# Side chains at the interface of a minibinder and a fatty-acid binding protein

The target was a molluscan protein containing a cytosolic fatty-acid binding domain. Its site combined a helix bearing exposed aliphatic side chains with neighbouring loops that offered aromatic, polar and charged groups.

Target sequence: MAEKFVGHWKLEKSDNFDEYMKSMGVNVILRKVGNSITNYEEIRVDGDNWEIYITSTFKNQTLKFKLGEEIDETTMDGRKCKSTFTFEDNKLIQIQKGIKSGECDSHMARHIEGDDTLICTFRNIQKDIATVRTFKRYTP

Starting minibinder, 66 residues: DFEWFYRRVLRQWAERSGAPSPSSLDAALARHGLNRRSMADAAAFARENGMTEDLARELVRILESN

Modelled complex:
């Protein structure tokens, strides 16, 4: 099942993303950028080792991780976080913990529907505000 | 302190819009619900994260759309 995540994904739509970003403390200009850009994800899997290359016209980000092992992450909007990834019930689950006092944490789930749709559900844990972002498989 | 970021946005605005006018940039900001306070927050972020040109570029792109 993890192999279904492998490939290239293009953002098709976002639901409630502005409210999610606002709940996470993202300023209005960065939210306008986030709401307007096209996002791509390339996912590679080798056993427990995953790589996610996130690209856009604004900023590129690479996440390289082993399931169960915490990494340091700087989010697209510049927050420094500690993240741990697990694979559960055919979902990739990321718990992203804010480092600064008062920052919220996020539960970020990725799952595949069919063979061609990647669903990303990101939830502010403290405020219970979530976004659903839908990606479609594409050939670069 | 946000004046330096505003000038970076203005520079890129002029390059893309062909109209290097503070008044045209100010009008575009207003059409998108942005103001002086919005620029101050953006400037602080850009400086803190080393992202001045990237943020300015994307903001200008947004301002050009409608």
């Amino acid at each position: 099942m993890a192999e279904k995540f492998v490939g290239h994904w293009k953002l098709e739509k976002s639901d409630n993303f502005d409210e999610y970003m606002k709940s996470m403390g993202v300023n209005v200009i960065l939210r306008k950028v986030g709401n307007s850009i096209t996002n791509y994800e390339e996912i590679r899997v080798d056993g427990d080792n995953w790589e996610i290359y996130i690209t856009s016209t604004f900023k590129n980000q690479t996440l390289k991780f082993k399931l169960g092992e915490e990494i340091d992450e700087t989010t697209m909007d510049g927050r420094k976080c500690k993240s741990t990834f697990t694979f559960e019930d055919n979902k990739l689950i990321q718990i992203q913990k804010g480092i600064k006092s008062g920052e919220c944490d996020s539960h970020m789930a990725r799952h595949i529907e069919g063979d061609d749709t990647l669903i990303c559900t990101f939830r502010n844990i403290q405020k219970d505000i979530a976004t659903v972002r839908t990606f479609k498989r594409y050939t670069p | 302190d946000f004046e330096w970021f505003y000038r970076r946005v203005l520079r890129q605005w002029a390059e893309r819009s062909g109209a290097p006018s503070p008044s045209s940039l100010d009008a575009a900001l207003a059409r998108h619900g942005l103001n002086r306070r919005s620029m101050a927050d953006a400037a602080a972020f850009a400086r803190e994260n080393g992202m001045t040109e990237d943020l300015a570029r994307e903001l200008v792109r947004i301002l050009e759309s409608n």

All structures and binding outcomes described here were computed, not measured.

In the starting model, binder L34, A42, L59 and I62 lay along the target helix that carried V28, I29, L30, K32, V33 and S36. Binder M51, D54, L55 and E58, all on helix 4, gathered around F58 in a target loop, while F45 on helix 3 reached target L30 and D77. Each mutant was made from, and compared with, the best design up to that point, called the parent.

## Around target L30 and F58

The mutant with H to F at position 32 and F to S at position 45 was predicted to have greatly reduced affinity. In the parent, H32 on helix 2 made a backbone hydrogen bond to target K32, and F45 rested on target L30 and D77. The mutant had no reliable bound arrangement. Serine was probably too small to replace the ring, although either substitution could have been responsible.

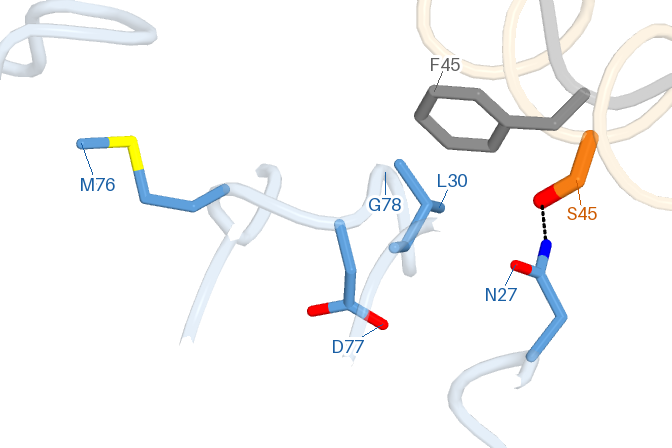
F to S at position 45 near target L30, M76 and D77, with the old side chain in gray, the new one in orange and target residues in blue. Dashes in these pictures mark polar contacts in a single prediction; some don't hold up in repeat predictions, and the text doesn't count them.

The binder with L to A at position 55 was expected to bind far less avidly than the parent. L55 had bridged target L30 and F58, and with alanine the binder could not be placed with confidence. This lone substitution suggested that a methyl group was too short to fill the nonpolar space between the target's helix and loop.

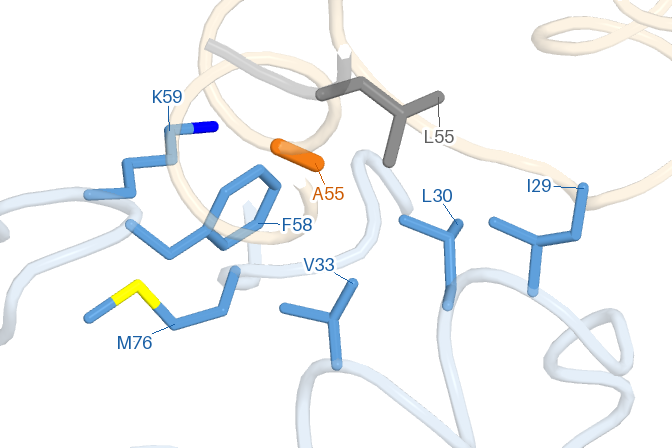
L to A at position 55, laid onto the parent's pose, near target I29, L30, V33 and F58.

The mutant with A to G at position 42 and D to R at position 54 was a keeper, predicted to bind better, and became the parent. On helix 3, G42 only grazed target I29, where alanine had packed. R54 kept aspartate's contact with target F58 and added hydrogen bonds to the backbone of T57 and F58, while binder L55 gained contact with I29. Arginine's long reach and ability to donate hydrogen bonds plausibly helped, but its effect was not separated from glycine's.

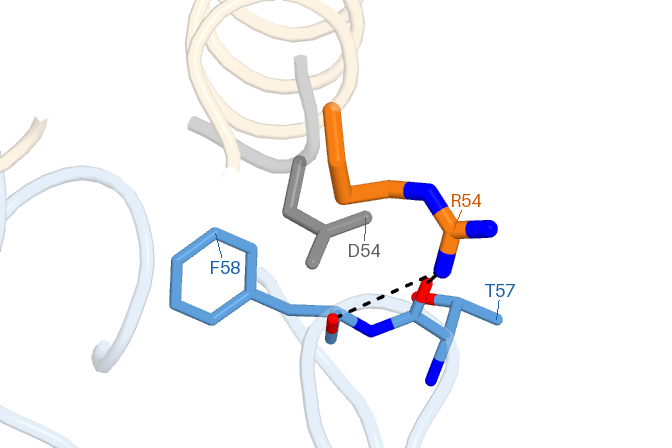
D to R at position 54 beside target T57 and F58.

Together, F to Y at position 45 and N to F at position 49 enhanced predicted affinity, and both helix 3 substitutions were carried forward. Y45 preserved the ring's packing against target L30, F58 and D77 and added hydrogen bonds to K59 and the M76 backbone. F49 lay against target T74 and G78, whereas asparagine had only brushed G78. The added hydroxyl and broader packing apparently outweighed the loss of binder R54's bond to target T57 and binder E58's contact with target V33.

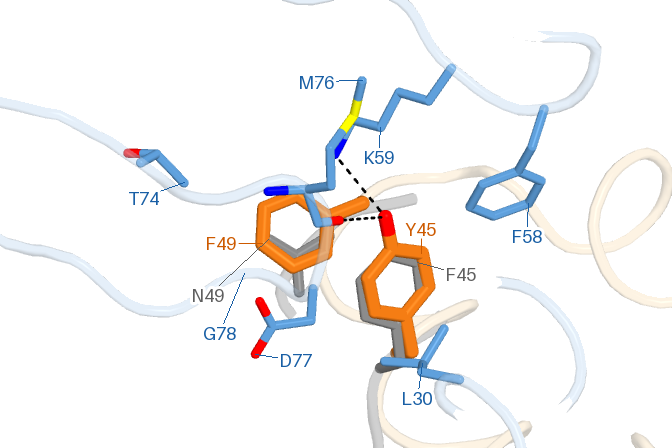
F to Y at position 45 and N to F at position 49 among target L30, F58, K59, T74, M76 and G78.

## The target helix near I29 and the adjoining loops

With D to L at position 41 and M to Q at position 51, the binder was expected to bind less avidly than the parent. On helix 3, L41 touched target N27 and I29 just as aspartate had. Q51 lost methionine's hold on target F58 and K59, although binder E58 regained target V33. A polar amide may have suited the F58 ring less well than methionine's flexible, nonpolar chain.

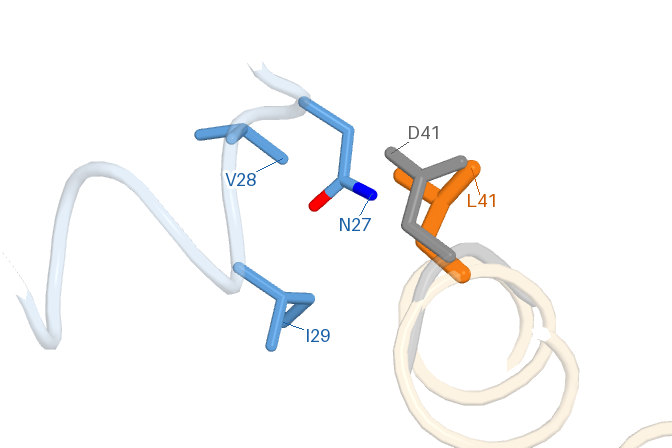
D to L at position 41 beside target N27, V28 and I29.

The mutant with L to M at position 34 and L to E at position 59 was dropped, with far worse predicted binding. From a binder loop, L34 had covered target V28, I29 and K32, while L59 on helix 4 met I29. No dependable complex emerged. Placing a carboxylate against isoleucine seemed the likelier problem, because burying an unpaired charge is costly, but methionine could not be cleared.

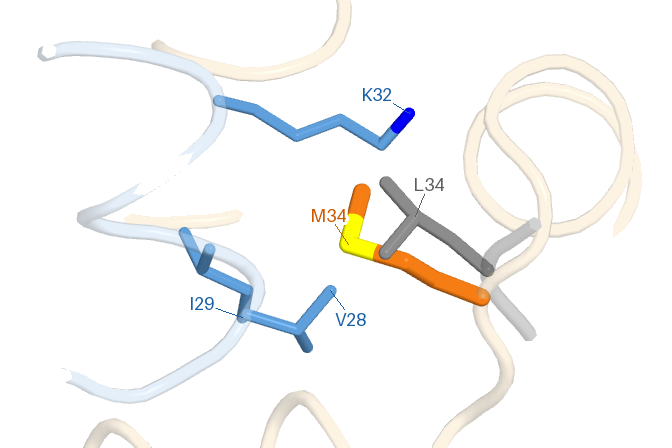
L to M at position 34 beside target V28, I29 and K32.

Combining D to L at position 41, Y to F at position 45, F to T at position 49 and R to V at position 61 sharply reduced predicted affinity. The binder's placement became uncertain. Phenylalanine lacked the hydroxyl for bonding to target K59 and M76, threonine offered less surface to T74 and G78, and valine could not reproduce R61's hydrogen bond to target S36. These losses may have added up, along with any effect of L41 beside target N27 and I29.

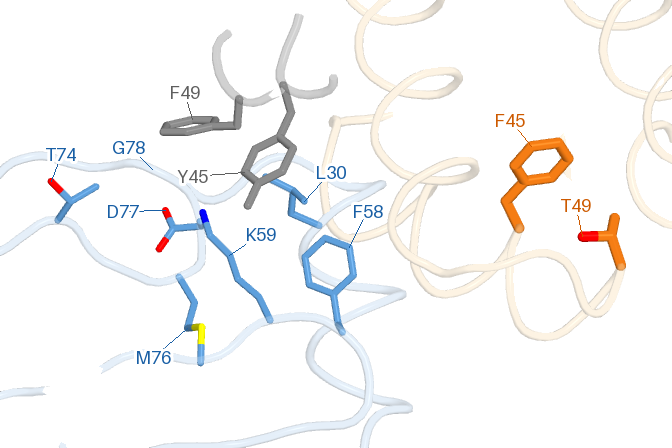
Y to F at position 45 and F to T at position 49, laid onto the parent's pose, near target K59, T74, M76 and G78.

The binder with S to D at position 38 was expected to bind more avidly and became the new parent. Serine on helix 3 had only skimmed target V28 and I29, whereas aspartate packed against them; meanwhile binder L55 lost contact with I29. Aspartate was an unusual partner for aliphatic residues. Its extra bulk may have helped, or its charge may have steadied the beginning of the helix, where acidic residues are often favorable.

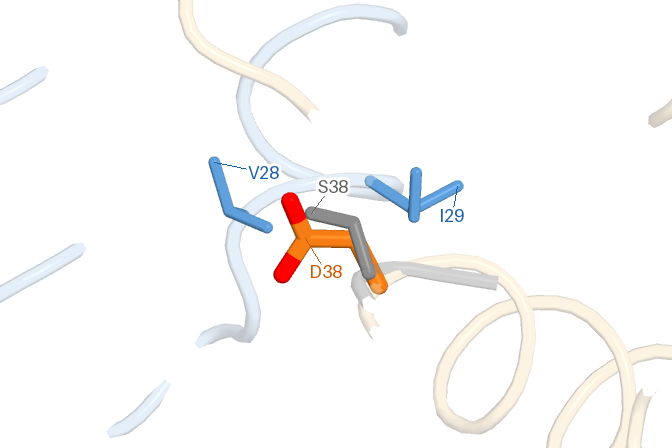
S to D at position 38 beside target V28 and I29.

## Along binder helix 4

The mutant with R to A at position 61 brought no predicted gain or loss, so the parent stayed. Arginine had formed a hydrogen bond with target S36, and alanine made no lasting contact. That bond was apparently worth little, as is common when water can satisfy the same polar groups.

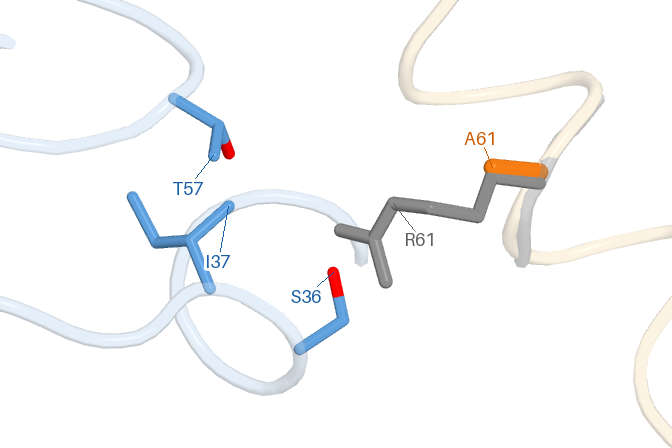
R to A at position 61 near target S36, I37 and T57.

The pairing of L to Y at position 55 with E to D at position 58 was computed to be strongly affinity-reducing. Both parent residues had leaned on target F58, and the mutant found no convincing fit. Tyrosine may have crowded the space that alanine had seemed to underfill, while the shorter aspartate may have fallen short of the target ring.

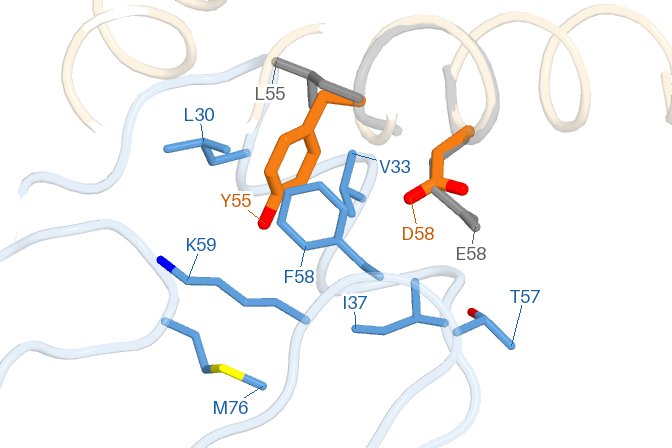
L to Y at position 55 and E to D at position 58, laid onto the parent's pose, near target L30, V33, T57 and F58.

A binder carrying L to Y at position 34, M to L at position 51, L to R at position 55 and R to H at position 61 was expected to bind far less avidly than the parent. The substitutions affected L34's contacts with the target helix, the packing of M51 and L55 around target F58, and R61's bond to target S36. No trustworthy pose remained. A charge at position 55 was a reasonable suspect, given that position's sensitivity, but was not tested alone.

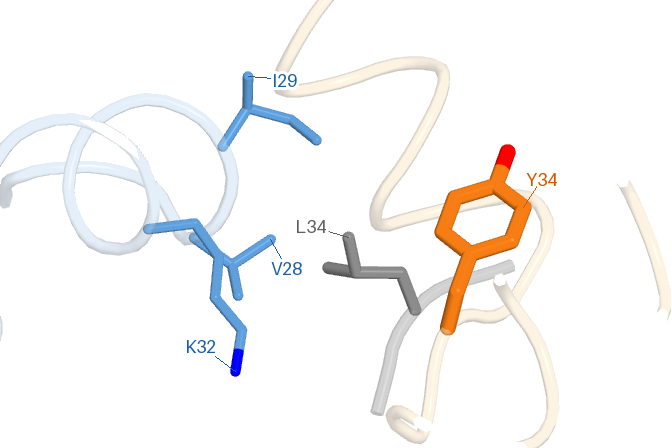
L to Y at position 34, laid onto the parent's pose, beside target V28, I29 and K32.

The mutant with L to E at position 59 and R to E at position 61 was discarded, as it was predicted to bind far worse. L59 had made only light contact with target I29, and R61 had bonded to target S36; the new contacts could not be established. Both mutants containing E59 had now fared badly, which pointed to a cost for charge there, although the charge reversal at position 61 could also have mattered.

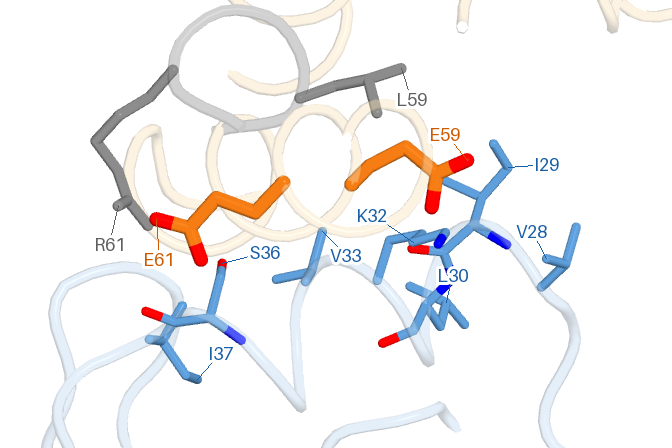
L to E at position 59 and R to E at position 61, laid onto the parent's pose, near target I29, K32, V33 and S36.

## Across binder helices 2, 3 and 4

The combination of P to R at position 22, D to A at position 41, I to V at position 62 and S to K at position 65 enhanced predicted affinity, and this mutant became the parent. Position 22 stayed off the interface. A41 kept target N27 but lost I29, V62 kept target K32 but lost V33 and S36, and K65 newly grazed S36.

Elsewhere, binder L55 and L59 packed against target I29, binder R57 bonded to the backbone of target T57, and binder R61 let go of S36. Smaller side chains may have let helix 4 settle differently, but no single substitution could be credited.

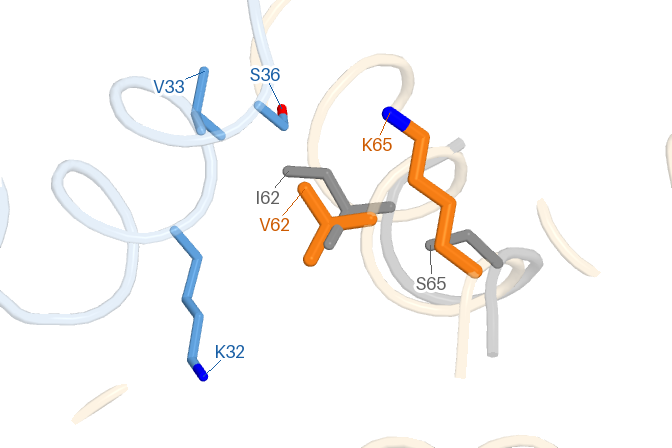
I to V at position 62 and S to K at position 65 beside target K32, V33 and S36.

With D to S at position 38, Y to F at position 45, R to D at position 54 and V to I at position 62, the binder was expected to bind far less avidly than the parent. It had no well-defined bound position. The substitutions removed the aspartate lying on target V28 and I29 and the groups bonding to K59, M76 and T57, and added bulk beside K32. All four restored residues had been accommodated in the starting complex, so their effects probably depended on the surrounding sequence.

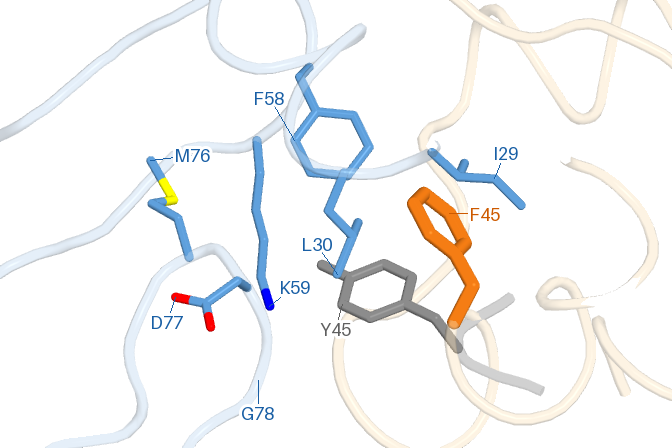
Y to F at position 45 among target L30, F58, K59, M76 and D77.

## Near target S36 and the surrounding binder surface

The mutant with R to K at position 61 and K to R at position 65 neither gained nor lost predicted binding and was not kept. Position 61 remained without a stable partner, and R65 brushed target S36 as lysine had. Binder R54 lost its bond to the target T57 backbone at no evident cost. Exchanging basic residues at the rim presumably changed little chemically.

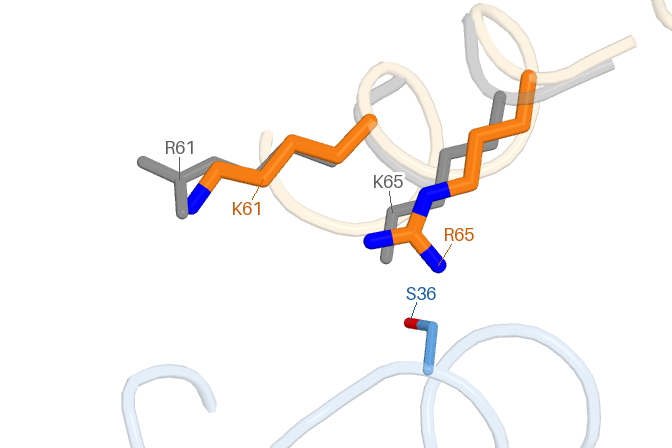
R to K at position 61 and K to R at position 65 near target S36.

The substitution of S to E at position 24 was predicted to be strongly affinity-reducing. S24, on helix 2, had no persistent contact with the target, yet the mutant yielded no credible complex. The contacts did not explain this result; an effect on the binder's own fold was one possibility.

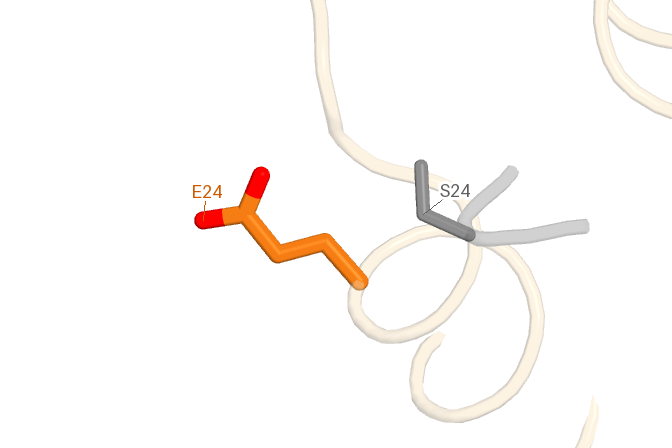
S to E at position 24, laid onto the parent's pose, with no target residue close enough to draw.

The binder with S to T at position 17 was expected to bind about as avidly as the parent, which was retained. Neither side chain engaged the target from this loop, so the extra methyl group probably mattered little. Binder R54 gained a hydrogen bond to the target F58 backbone without apparent benefit.

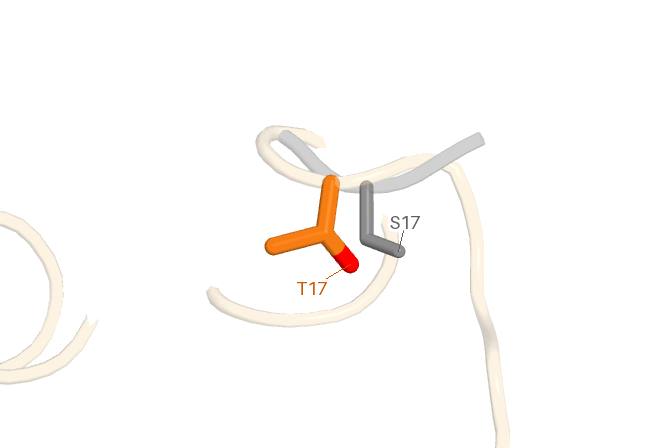
S to T at position 17, with no target residue close enough to draw.

The mutant with A to R at position 19 and K to R at position 65 offered no predicted gain and no loss, and was set aside. Loop position 19 had no steady target partner before or after, and position 65 still only skimmed target S36. Both apparently had room for arginine but little use for it.

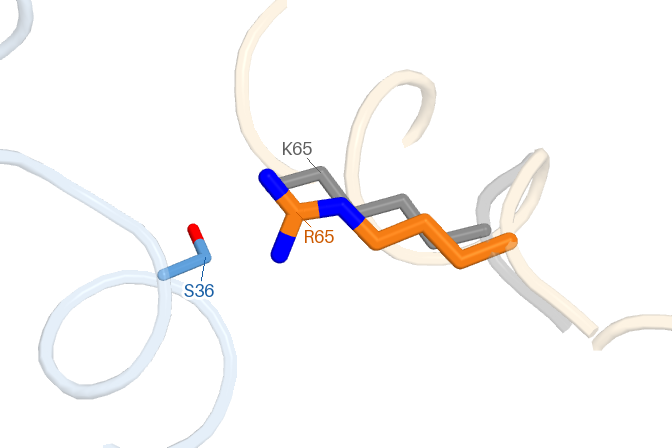
K to R at position 65 near target S36.

## The whole interface

The best design was the mutant that introduced R22, A41, V62 and K65 into a parent already carrying D38, G42, Y45, F49 and R54. It was predicted to bind far better than the starting design, and its interface was modelled with confidence.

Final sequence: DFEWFYRRVLRQWAERSGAPSRSSLDAALARHGLNRRDMAAGAAYAREFGMTERLARELVRVLEKN

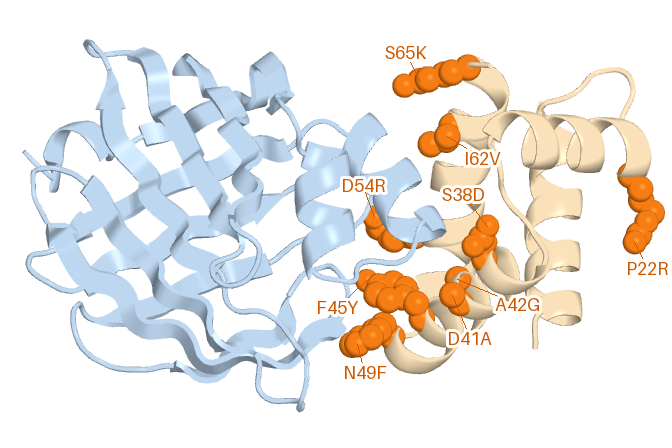
The final complex, with the target in pale blue, the binder in pale orange and side chains that differ from the start as orange spheres.

The predictions favored a nonpolar centre covering target I29 and F58. Binder L55 spanned both, L34 and L59 lay against I29, and M51 met F58 and K59. The case for leucine was clearest at position 55, the only one of these changed alone.

Around that centre, they favored side chains able both to pack and to form hydrogen bonds. Binder Y45 set its ring against target L30, F58 and D77 and bonded to K59 and M76, while binder R54 and E58 packed against F58 and, with R57, bonded to target T57. Aspartate at position 38 helped on its own. An aromatic residue at position 49 and smaller ones at positions 41, 42 and 62 were supported only in combinations. Positions 17, 19, 61 and 65 tolerated some variation.

The predictions argued against shrinking L55 or placing glutamate at position 24. Less directly, because other substitutions came with them, they also disfavored a bulky or charged residue at position 55, glutamine at position 51, glutamate at position 59, and loss of the ring or hydroxyl at position 45.